# Exploring a nanobody interface with a GreA/GreB domain

The target is a GreA/GreB transcription elongation factor C-terminal domain-containing protein from a Chloroflexota bacterium: MTTIVCDRDTVKVGSRVRVLFSDGEEEYTIVGVEDADAVSRRISMESPLAVALLGHGAGEQVKVRAPGGLRAVTILDIASIY

The starting binder is a 124-residue nanobody: QVQLVESGGGLVQPGGSLRLSCAASGFTGSLGAVAWFRQAPGKEREGVSWLSLIFAETTYVDSVKDRFTISRHNANNTVYLQMNMLKPEDTAIYYCAAQRMTSDDYDPSSFAYWGQGTQVTVSS

Folding the sequences together gives this model.
Amino acid sequence: MTTIVCDRDTVKVGSRVRVLFSDGEEEYTIVGVEDADAVSRRISMESPLAVALLGHGAGEQVKVRAPGGLRAVTILDIASIY
Amino acid sequence: QVQLVESGGGLVQPGGSLRLSCAASGFTGSLGAVAWFRQAPGKEREGVSWLSLIFAETTYVDSVKDRFTISRHNANNTVYLQMNMLKPEDTAIYYCAAQRMTSDDYDPSSFAYWGQGTQVTVSS
Repeated sequence: MTTIVCDRDTVKVGSRVRVLFSDGEEEYTIVGVEDADAVSRRISMESPLAVALLGHGAGEQVKVRAPGGLRAVTILDIASIY
Repeated sequence: QVQLVESGGGLVQPGGSLRLSCAASGFTGSLGAVAWFRQAPGKEREGVSWLSLIFAETTYVDSVKDRFTISRHNANNTVYLQMNMLKPEDTAIYYCAAQRMTSDDYDPSSFAYWGQGTQVTVSS
């Protein structure tokens, strides 16, 4: 049976992404707009953080604007909700 | 769709403390940040403190650092501003505001939801 070839572990809608900020690790799940809940770490695919993460892989760093200025976000791990 | 209600303002002597509360109701799951703004007579509204719900990050304007603490109570959708070592220059109307998680800007114009404001007066 054909194994689904994982297109280099890249962030997609439905990904669970573990990231590193300067002050610690967080884990986010990227979801559709109607399923978003920031307190539960479910971020909308349209949010600036999700937009910055989408399409990137583990080891990559992106920058996102936060209240204190630009924050560097390093992708540590990417998993499916499954 | 989100409603914000501030409480906790009042008159206090210099050096005193107050805790402001901002109770949120309605569809709060789509919020990305909550902030406190203040407006003193004759001045423009200015940001005081921001709590990013996405980044779990708190930020303060320099004039209130180490005196004010913003926090959130997970169970009741309430954000607090603990104000210590209050000074006469902290006198203002304090507003709670919230923005959608799609915003990438933290100026007042990026905040879709506003409370009515609560007066804080620091005077001897």

The site includes a nonpolar patch (target Phe21, Leu49 and Val64), a loop at Ala66 to Gly68, and a stretch from Ala36 to Pro48. The nanobody meets it mainly with its CDR2 and CDR3 loops. Numbering is sequential along each chain rather than by an antibody scheme.

All structures and outcomes here are computed, not measured. Each variant carries substitutions in the nanobody and is compared with the parent, the best design so far.

## 1. Positions 59 and 105

Problem: Thr59 in CDR2 touches target Pro67 and hydrogen-bonds to the Gly68 backbone; Asp105 in CDR3 grazes target Arg65. Is threonine 59 to glutamine, with aspartate 105 to tryptophan, predicted to be beneficial, detrimental or neutral?

Solution: Strongly detrimental in the prediction. No reliable pose emerges. Either larger side chain might crowd the target, but their effects cannot be separated.

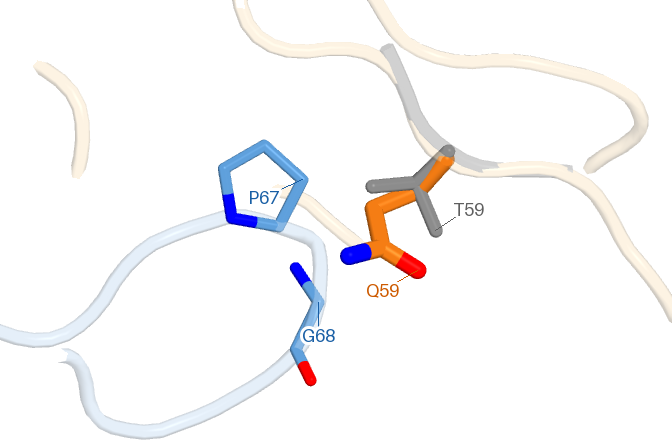
Threonine 59 to glutamine, overlaid on the parent's pose near Pro67 and Gly68, with the old side chain gray, the new one orange and target residues blue. These views use one predicted model apiece and draw its polar contacts as dashes; the text counts only contacts that most of the models share.

## 2. Position 106

Problem: Tyr106 in CDR3 lies against target Arg65, Ala66 and Pro67, hydrogen-bonding to the Arg65 backbone. Would tyrosine 106 to serine strengthen predicted binding?

Solution: No, it is predicted to weaken greatly. Ser106 makes no lasting contact, and binder Trp50 loses target Pro67. Serine is probably too short to cover this loop.

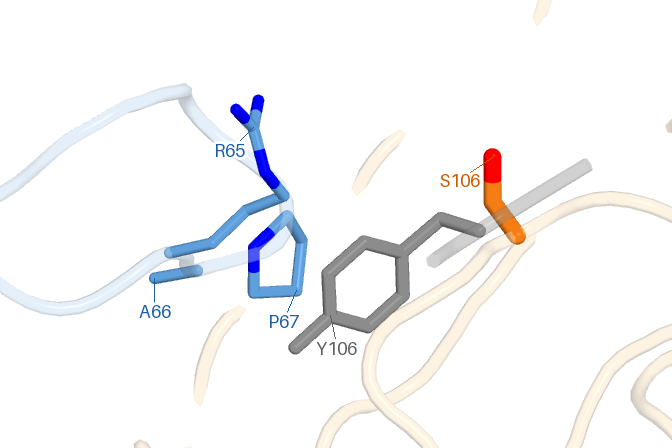
Tyrosine 106 to serine beside target Arg65, Ala66 and Pro67.

## 3. Positions 101 and 102

Problem: In CDR3, Met101 reaches target Ala36, Ala38, Ile43, Ser44 and Ser47, while Thr102 touches target Glu46. What do methionine 101 to proline and threonine 102 to glycine do to predicted affinity?

Solution: They lower it sharply, leaving the modelled placement uncertain. The pair likely removes packing surface and reshapes the loop.

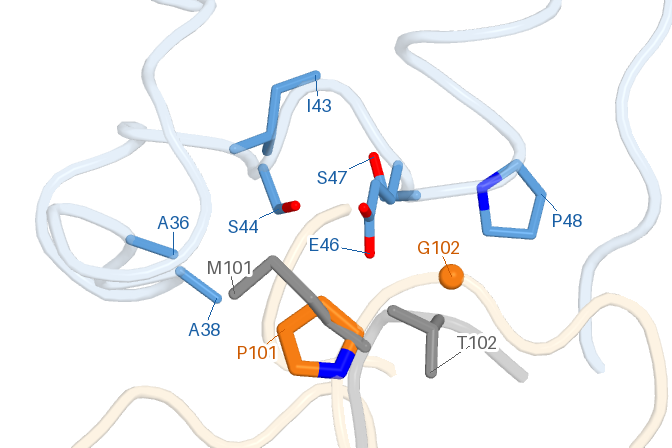
Methionine 101 to proline and threonine 102 to glycine, overlaid on the parent's pose near target Ile43, Ser44 and Glu46.

## 4. Positions 29 and 54

Problem: Gly29 in CDR1 skims target Ala36 to Ala38. Ile54 in CDR2 touches target Leu49 and makes a backbone hydrogen bond to Tyr28. Does predicted binding rise after glycine 29 to serine and isoleucine 54 to histidine?

Solution: No, it falls steeply, with no dependable model of the complex. Polar histidine may suit these nonpolar surroundings poorly, though serine could contribute.

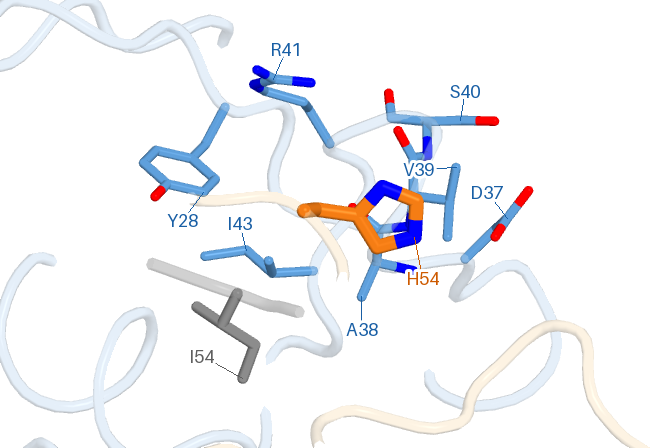
Isoleucine 54 to histidine, overlaid on the parent's pose near target Tyr28, Ala38 and Ile43.

## 5. Positions 55 and 100

Problem: Phe55 in CDR2 sits against target Phe21, Leu49, Val64 and Ala66; Arg100 in CDR3 has no stable contact. Which predicted label fits phenylalanine 55 to leucine with arginine 100 to asparagine: beneficial, detrimental or neutral?

Solution: Beneficial, by prediction, and this variant becomes the parent. Leu55 keeps all those partners except Leu49, while binder Ile54 gains packing with target Tyr28, Ala38 and Ile43. CDR2 may be settling differently, but Asn100, despite making no lasting contact, could also be responsible.

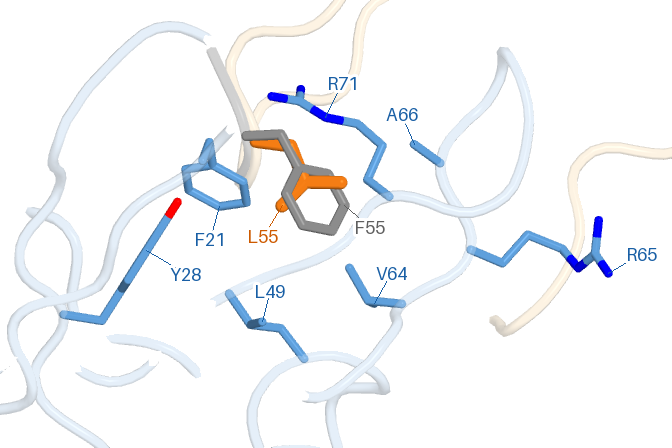
Phenylalanine 55 to leucine among target Phe21, Leu49, Val64 and Ala66.

## 6. Position 106

Problem: Tyr106 still covers target Arg65 to Pro67. If the binder carried tyrosine 106 to glutamine, would modelled binding get stronger?

Solution: No, it would be much weaker in the model. Gln106 touches only Pro67, hydrogen-bonding to its backbone, and binder Asp104 gains a salt bridge with target Arg65. These polar gains apparently cannot replace the ring's broad surface.

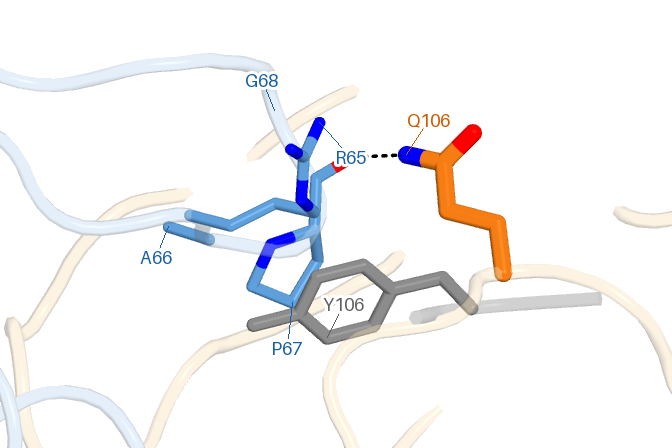
Tyrosine 106 to glutamine along target Arg65 to Gly68.

## 7. Positions 101 and 102

Problem: In this parent, Met101 and Thr102 retain their contacts between target Ala36 and Ser47. What do methionine 101 to proline and threonine 102 to glycine do to computed affinity here?

Solution: They lower it substantially. Pro101 keeps only target Ser44, Gly102 just brushes Glu46 to Pro48, and binder Ile54 loses target Tyr28 and Ala38. Lost side-chain reach is a plausible cause.

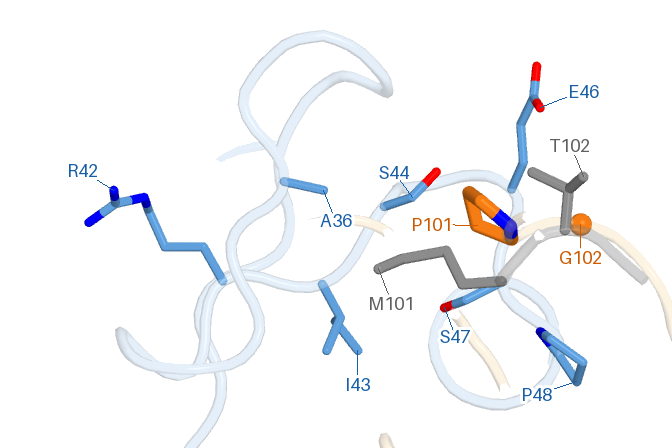
Methionine 101 to proline and threonine 102 to glycine near target Ser44, Glu46 and Ser47.

## 8. Positions 29 and 101

Problem: Gly29 now shares a backbone hydrogen bond with target Ala38, which Met101 also touches. Does predicted binding rise after glycine 29 to asparagine and methionine 101 to isoleucine?

Solution: No, it drops a long way. Asn29 meets target Asp37 but loses the hydrogen bond, Ile101 reaches only Ser44, and binder Ile54 loses packing. Branched isoleucine may lack methionine's reach, although neither substitution is isolated.

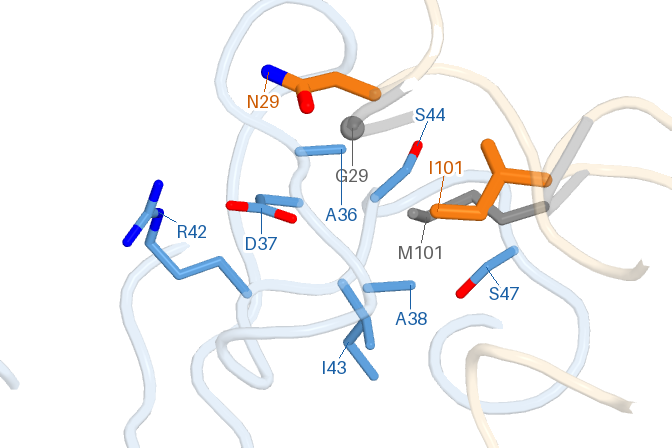
Methionine 101 to isoleucine and glycine 29 to asparagine near target Asp37, Ala38 and Ser44.

## 9. Positions 56 and 108

Problem: Ala56 in CDR2 grazes target Arg41; Pro108 in CDR3 has no persistent contact. Is alanine 56 to arginine, with proline 108 to glutamate, predicted to be beneficial, detrimental or neutral?

Solution: The prediction is beneficial, and both substitutions enter the parent. Arg56 forms a salt bridge with target Glu26, which may outweigh repulsion from nearby target Arg41. Glu108 makes no regular contact, but an indirect contribution remains possible.

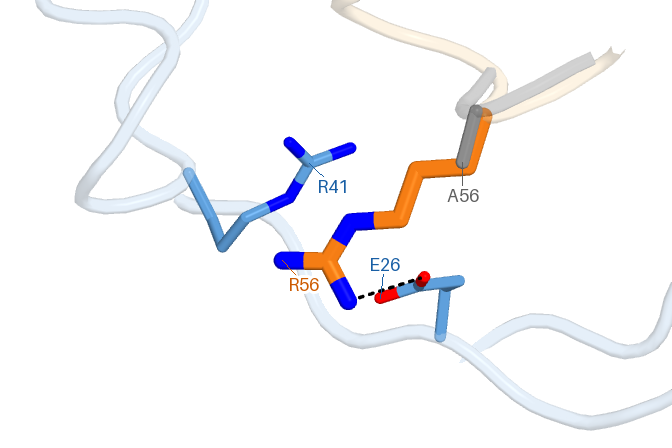
Alanine 56 to arginine beside target Glu26 and Arg41.

## 10. Positions 53 and 104

Problem: Leu53 in CDR2 makes a backbone hydrogen bond to target Arg41; Asp104 lightly touches target Pro48 and Arg65. Would leucine 53 to aspartate and aspartate 104 to leucine strengthen predicted binding?

Solution: No, it is expected to weaken considerably. Leu104 gains packing with Pro48 and a backbone hydrogen bond to Arg65, but Asp53 loses the bond to Arg41. Binder Glu57 also loses its salt bridge with target Arg71, suggesting a disturbed CDR2.

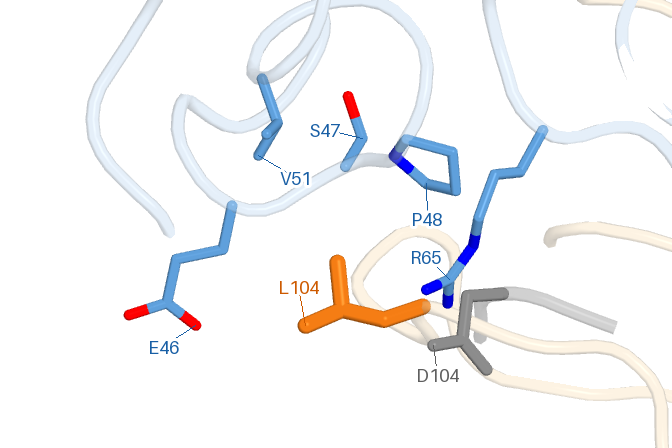
Aspartate 104 to leucine near target Pro48 and Arg65.

## 11. Positions 29 and 31

Problem: In CDR1, Gly29 hydrogen-bonds to the backbone of target Ala38, which Leu31 grazes. How do glycine 29 to proline and leucine 31 to serine affect predicted affinity?

Solution: They lower it heavily. Ser31 still grazes Ala38, but Pro29 loses contact, and binder Met101 loses target Ala36 and Ala38. Proline's missing backbone NH and rigid ring may be responsible, though serine cannot be cleared.

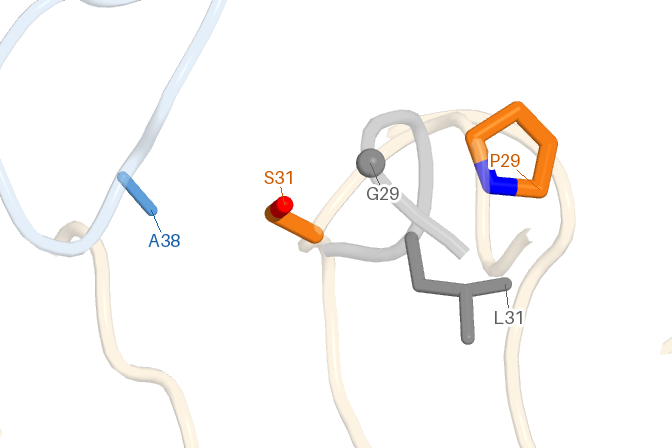
Glycine 29 to proline and leucine 31 to serine near target Ala38, with the old binder overlaid on the new pose.

## 12. Position 59

Problem: Thr59 touches target Pro67 and Gly68, having lost its hydrogen bond in variant 5. Does modelled binding rise after threonine 59 to valine?

Solution: No, it stays about flat, and the parent keeps threonine. Similarly shaped Val59 still touches Pro67, suggesting that the hydroxyl is dispensable here.

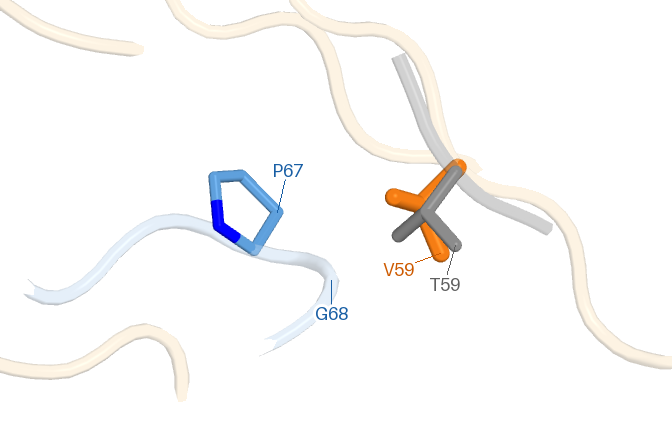
Threonine 59 to valine beside target Pro67 and Gly68.

## 13. Position 55

Problem: Leu55 contacts target Phe21, Val64 and Ala66. Is leucine 55 to tyrosine predicted to be beneficial, detrimental or neutral?

Solution: Beneficial in the model, making this the new parent. Tyr55 gives up Val64 but spans target Phe21, Leu49, Ala66 and Arg71, while binder Ile54 regains packing with target Tyr28. A ring with a polar tip may suit a nonpolar patch with a charged rim. Since phenylalanine was replaced earlier at no net cost, aromaticity alone may not explain the gain.

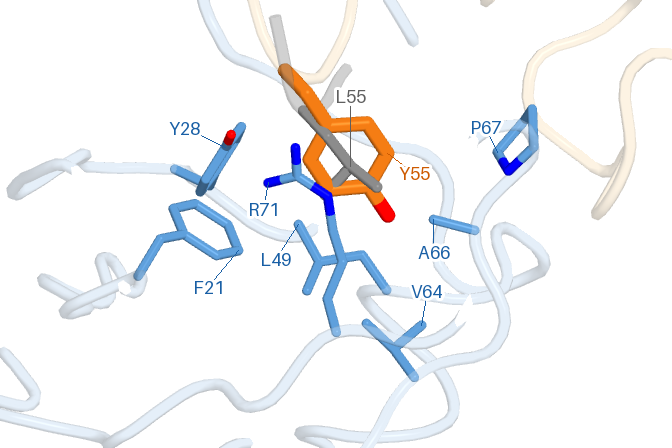
Leucine 55 to tyrosine among target Phe21, Leu49, Ala66 and Arg71.

## 14. Position 106

Problem: Tyr106 now rests on target Pro67 and Gly68. Would tyrosine 106 to histidine make predicted binding stronger?

Solution: No, it would weaken markedly in the prediction. His106 keeps only Pro67, and binder Ile54 loses target Ile43. Together with serine and glutamine, this suggests that the loop needs a larger, less polar ring.

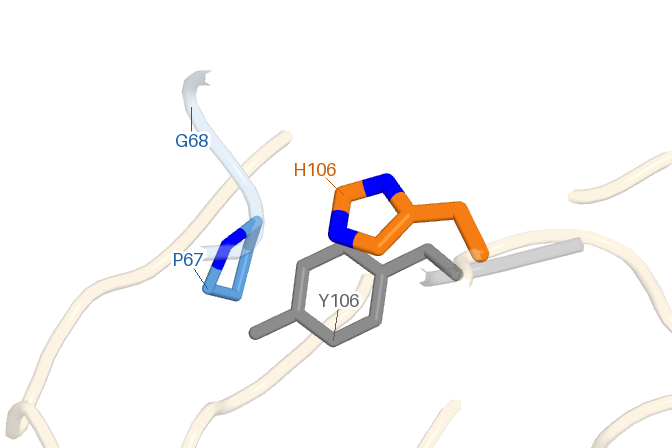
Tyrosine 106 to histidine beside target Pro67 and Gly68.

## 15. Positions 102 and 104

Problem: Thr102 touches target Glu46, and Asp104 now lies against target Arg65. What do threonine 102 to valine and aspartate 104 to glycine do to computed affinity?

Solution: They lower it greatly. Both contacts fade, and binder Gly29 loses its hydrogen bond to target Ala38. Removing polar groups beside charged partners may hurt, as may the added flexibility of glycine.

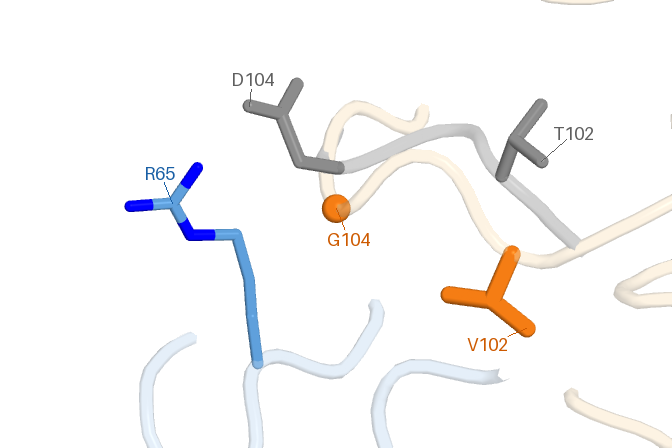
Threonine 102 to valine and aspartate 104 to glycine near target Arg65, with the old binder overlaid on the new pose.

## 16. Positions 55 and 102

Problem: Tyr55 spans the patch from target Phe21 to Arg71, and Thr102 meets target Glu46. Does predicted binding rise after tyrosine 55 to arginine and threonine 102 to arginine?

Solution: No, it falls sharply, and the pose becomes unreliable. Arg55 would put charge into a nonpolar patch beside target Arg71, a plausible cause that this pair cannot establish.

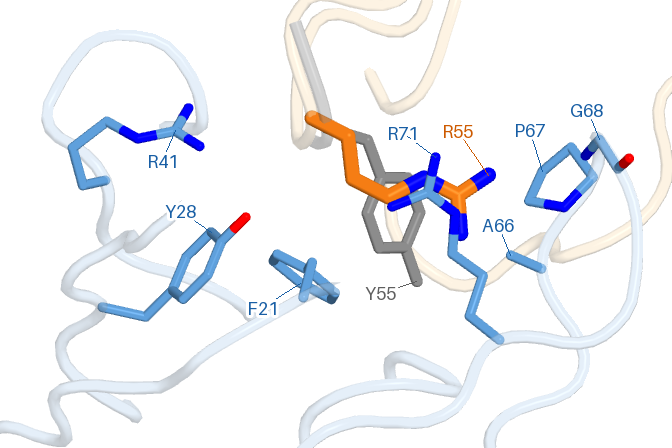
Tyrosine 55 to arginine, overlaid on the parent's pose near target Phe21, Ala66 and Arg71.

## 17. Position 102

Problem: Thr102 leans on target Glu46. Is threonine 102 to glycine, alone, predicted to be beneficial, detrimental or neutral?

Solution: Detrimental, with a moderate predicted loss. Gly102 loses Glu46 and only skims target Ser47 and Pro48, so a side chain seems useful here. The larger losses in variants 3 and 7 suggest an added cost from Pro101, although their parents differed.

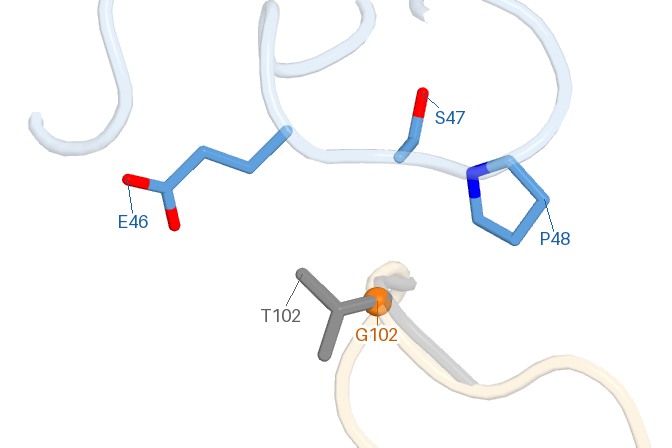
Threonine 102 to glycine near target Glu46, Ser47 and Pro48.

## 18. Positions 29 and 102

Problem: Gly29 hydrogen-bonds to target Ala38, and Thr102 contacts target Glu46. Would glycine 29 to alanine and threonine 102 to arginine strengthen predicted binding?

Solution: No, it is expected to stay about the same, so the parent stands. Ala29 keeps the hydrogen bond and touches target Asp37, while Arg102 maintains the Glu46 contact. This apparent tolerance points toward Arg55 as the trouble in variant 16.

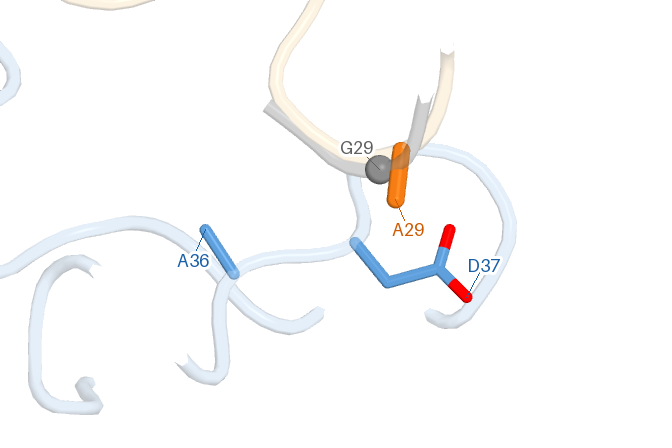
Glycine 29 to alanine beside target Ala36 and Asp37.

## The resulting design

The overall best is variant 13: QVQLVESGGGLVQPGGSLRLSCAASGFTGSLGAVAWFRQAPGKEREGVSWLSLIYRETTYVDSVKDRFTISRHNANNTVYLQMNMLKPEDTAIYYCAAQNMTSDDYDESSFAYWGQGTQVTVSS

It differs from the start by phenylalanine 55 to tyrosine, alanine 56 to arginine, arginine 100 to asparagine and proline 108 to glutamate. Its predicted binding is far better, and its interface is modelled with confidence.

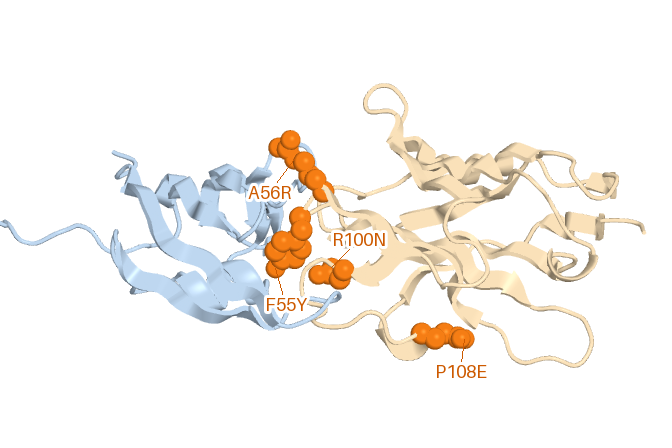
The final complex, with the target pale blue, the binder pale orange and the side chains that differ from the start as orange spheres.

## What this target wants

In CDR2, the predictions favor tyrosine at binder position 55, across the target's Phe21 and Leu49 patch, and nonpolar Ile54 against target Tyr28 and Ile43. Binder Arg56 and Glu57 pair with target Glu26 and Arg71, respectively. Position 59 accepts threonine or valine.

In CDR3, they favor long, flexible Met101 beside target Ile43, a polar side chain at 102 facing target Glu46, and Tyr106 over target Pro67. Smaller replacements at 106 give the clearest warning, and glycine at 102 also hurts.

The favored designs preserve backbone hydrogen bonds from binder positions 29, 53 and 54, with glycine or alanine at 29. On the less certain evidence of paired substitutions, the predictions discourage charge at 53 or 55, histidine at 54, shorter residues at 101 and replacing Asp104.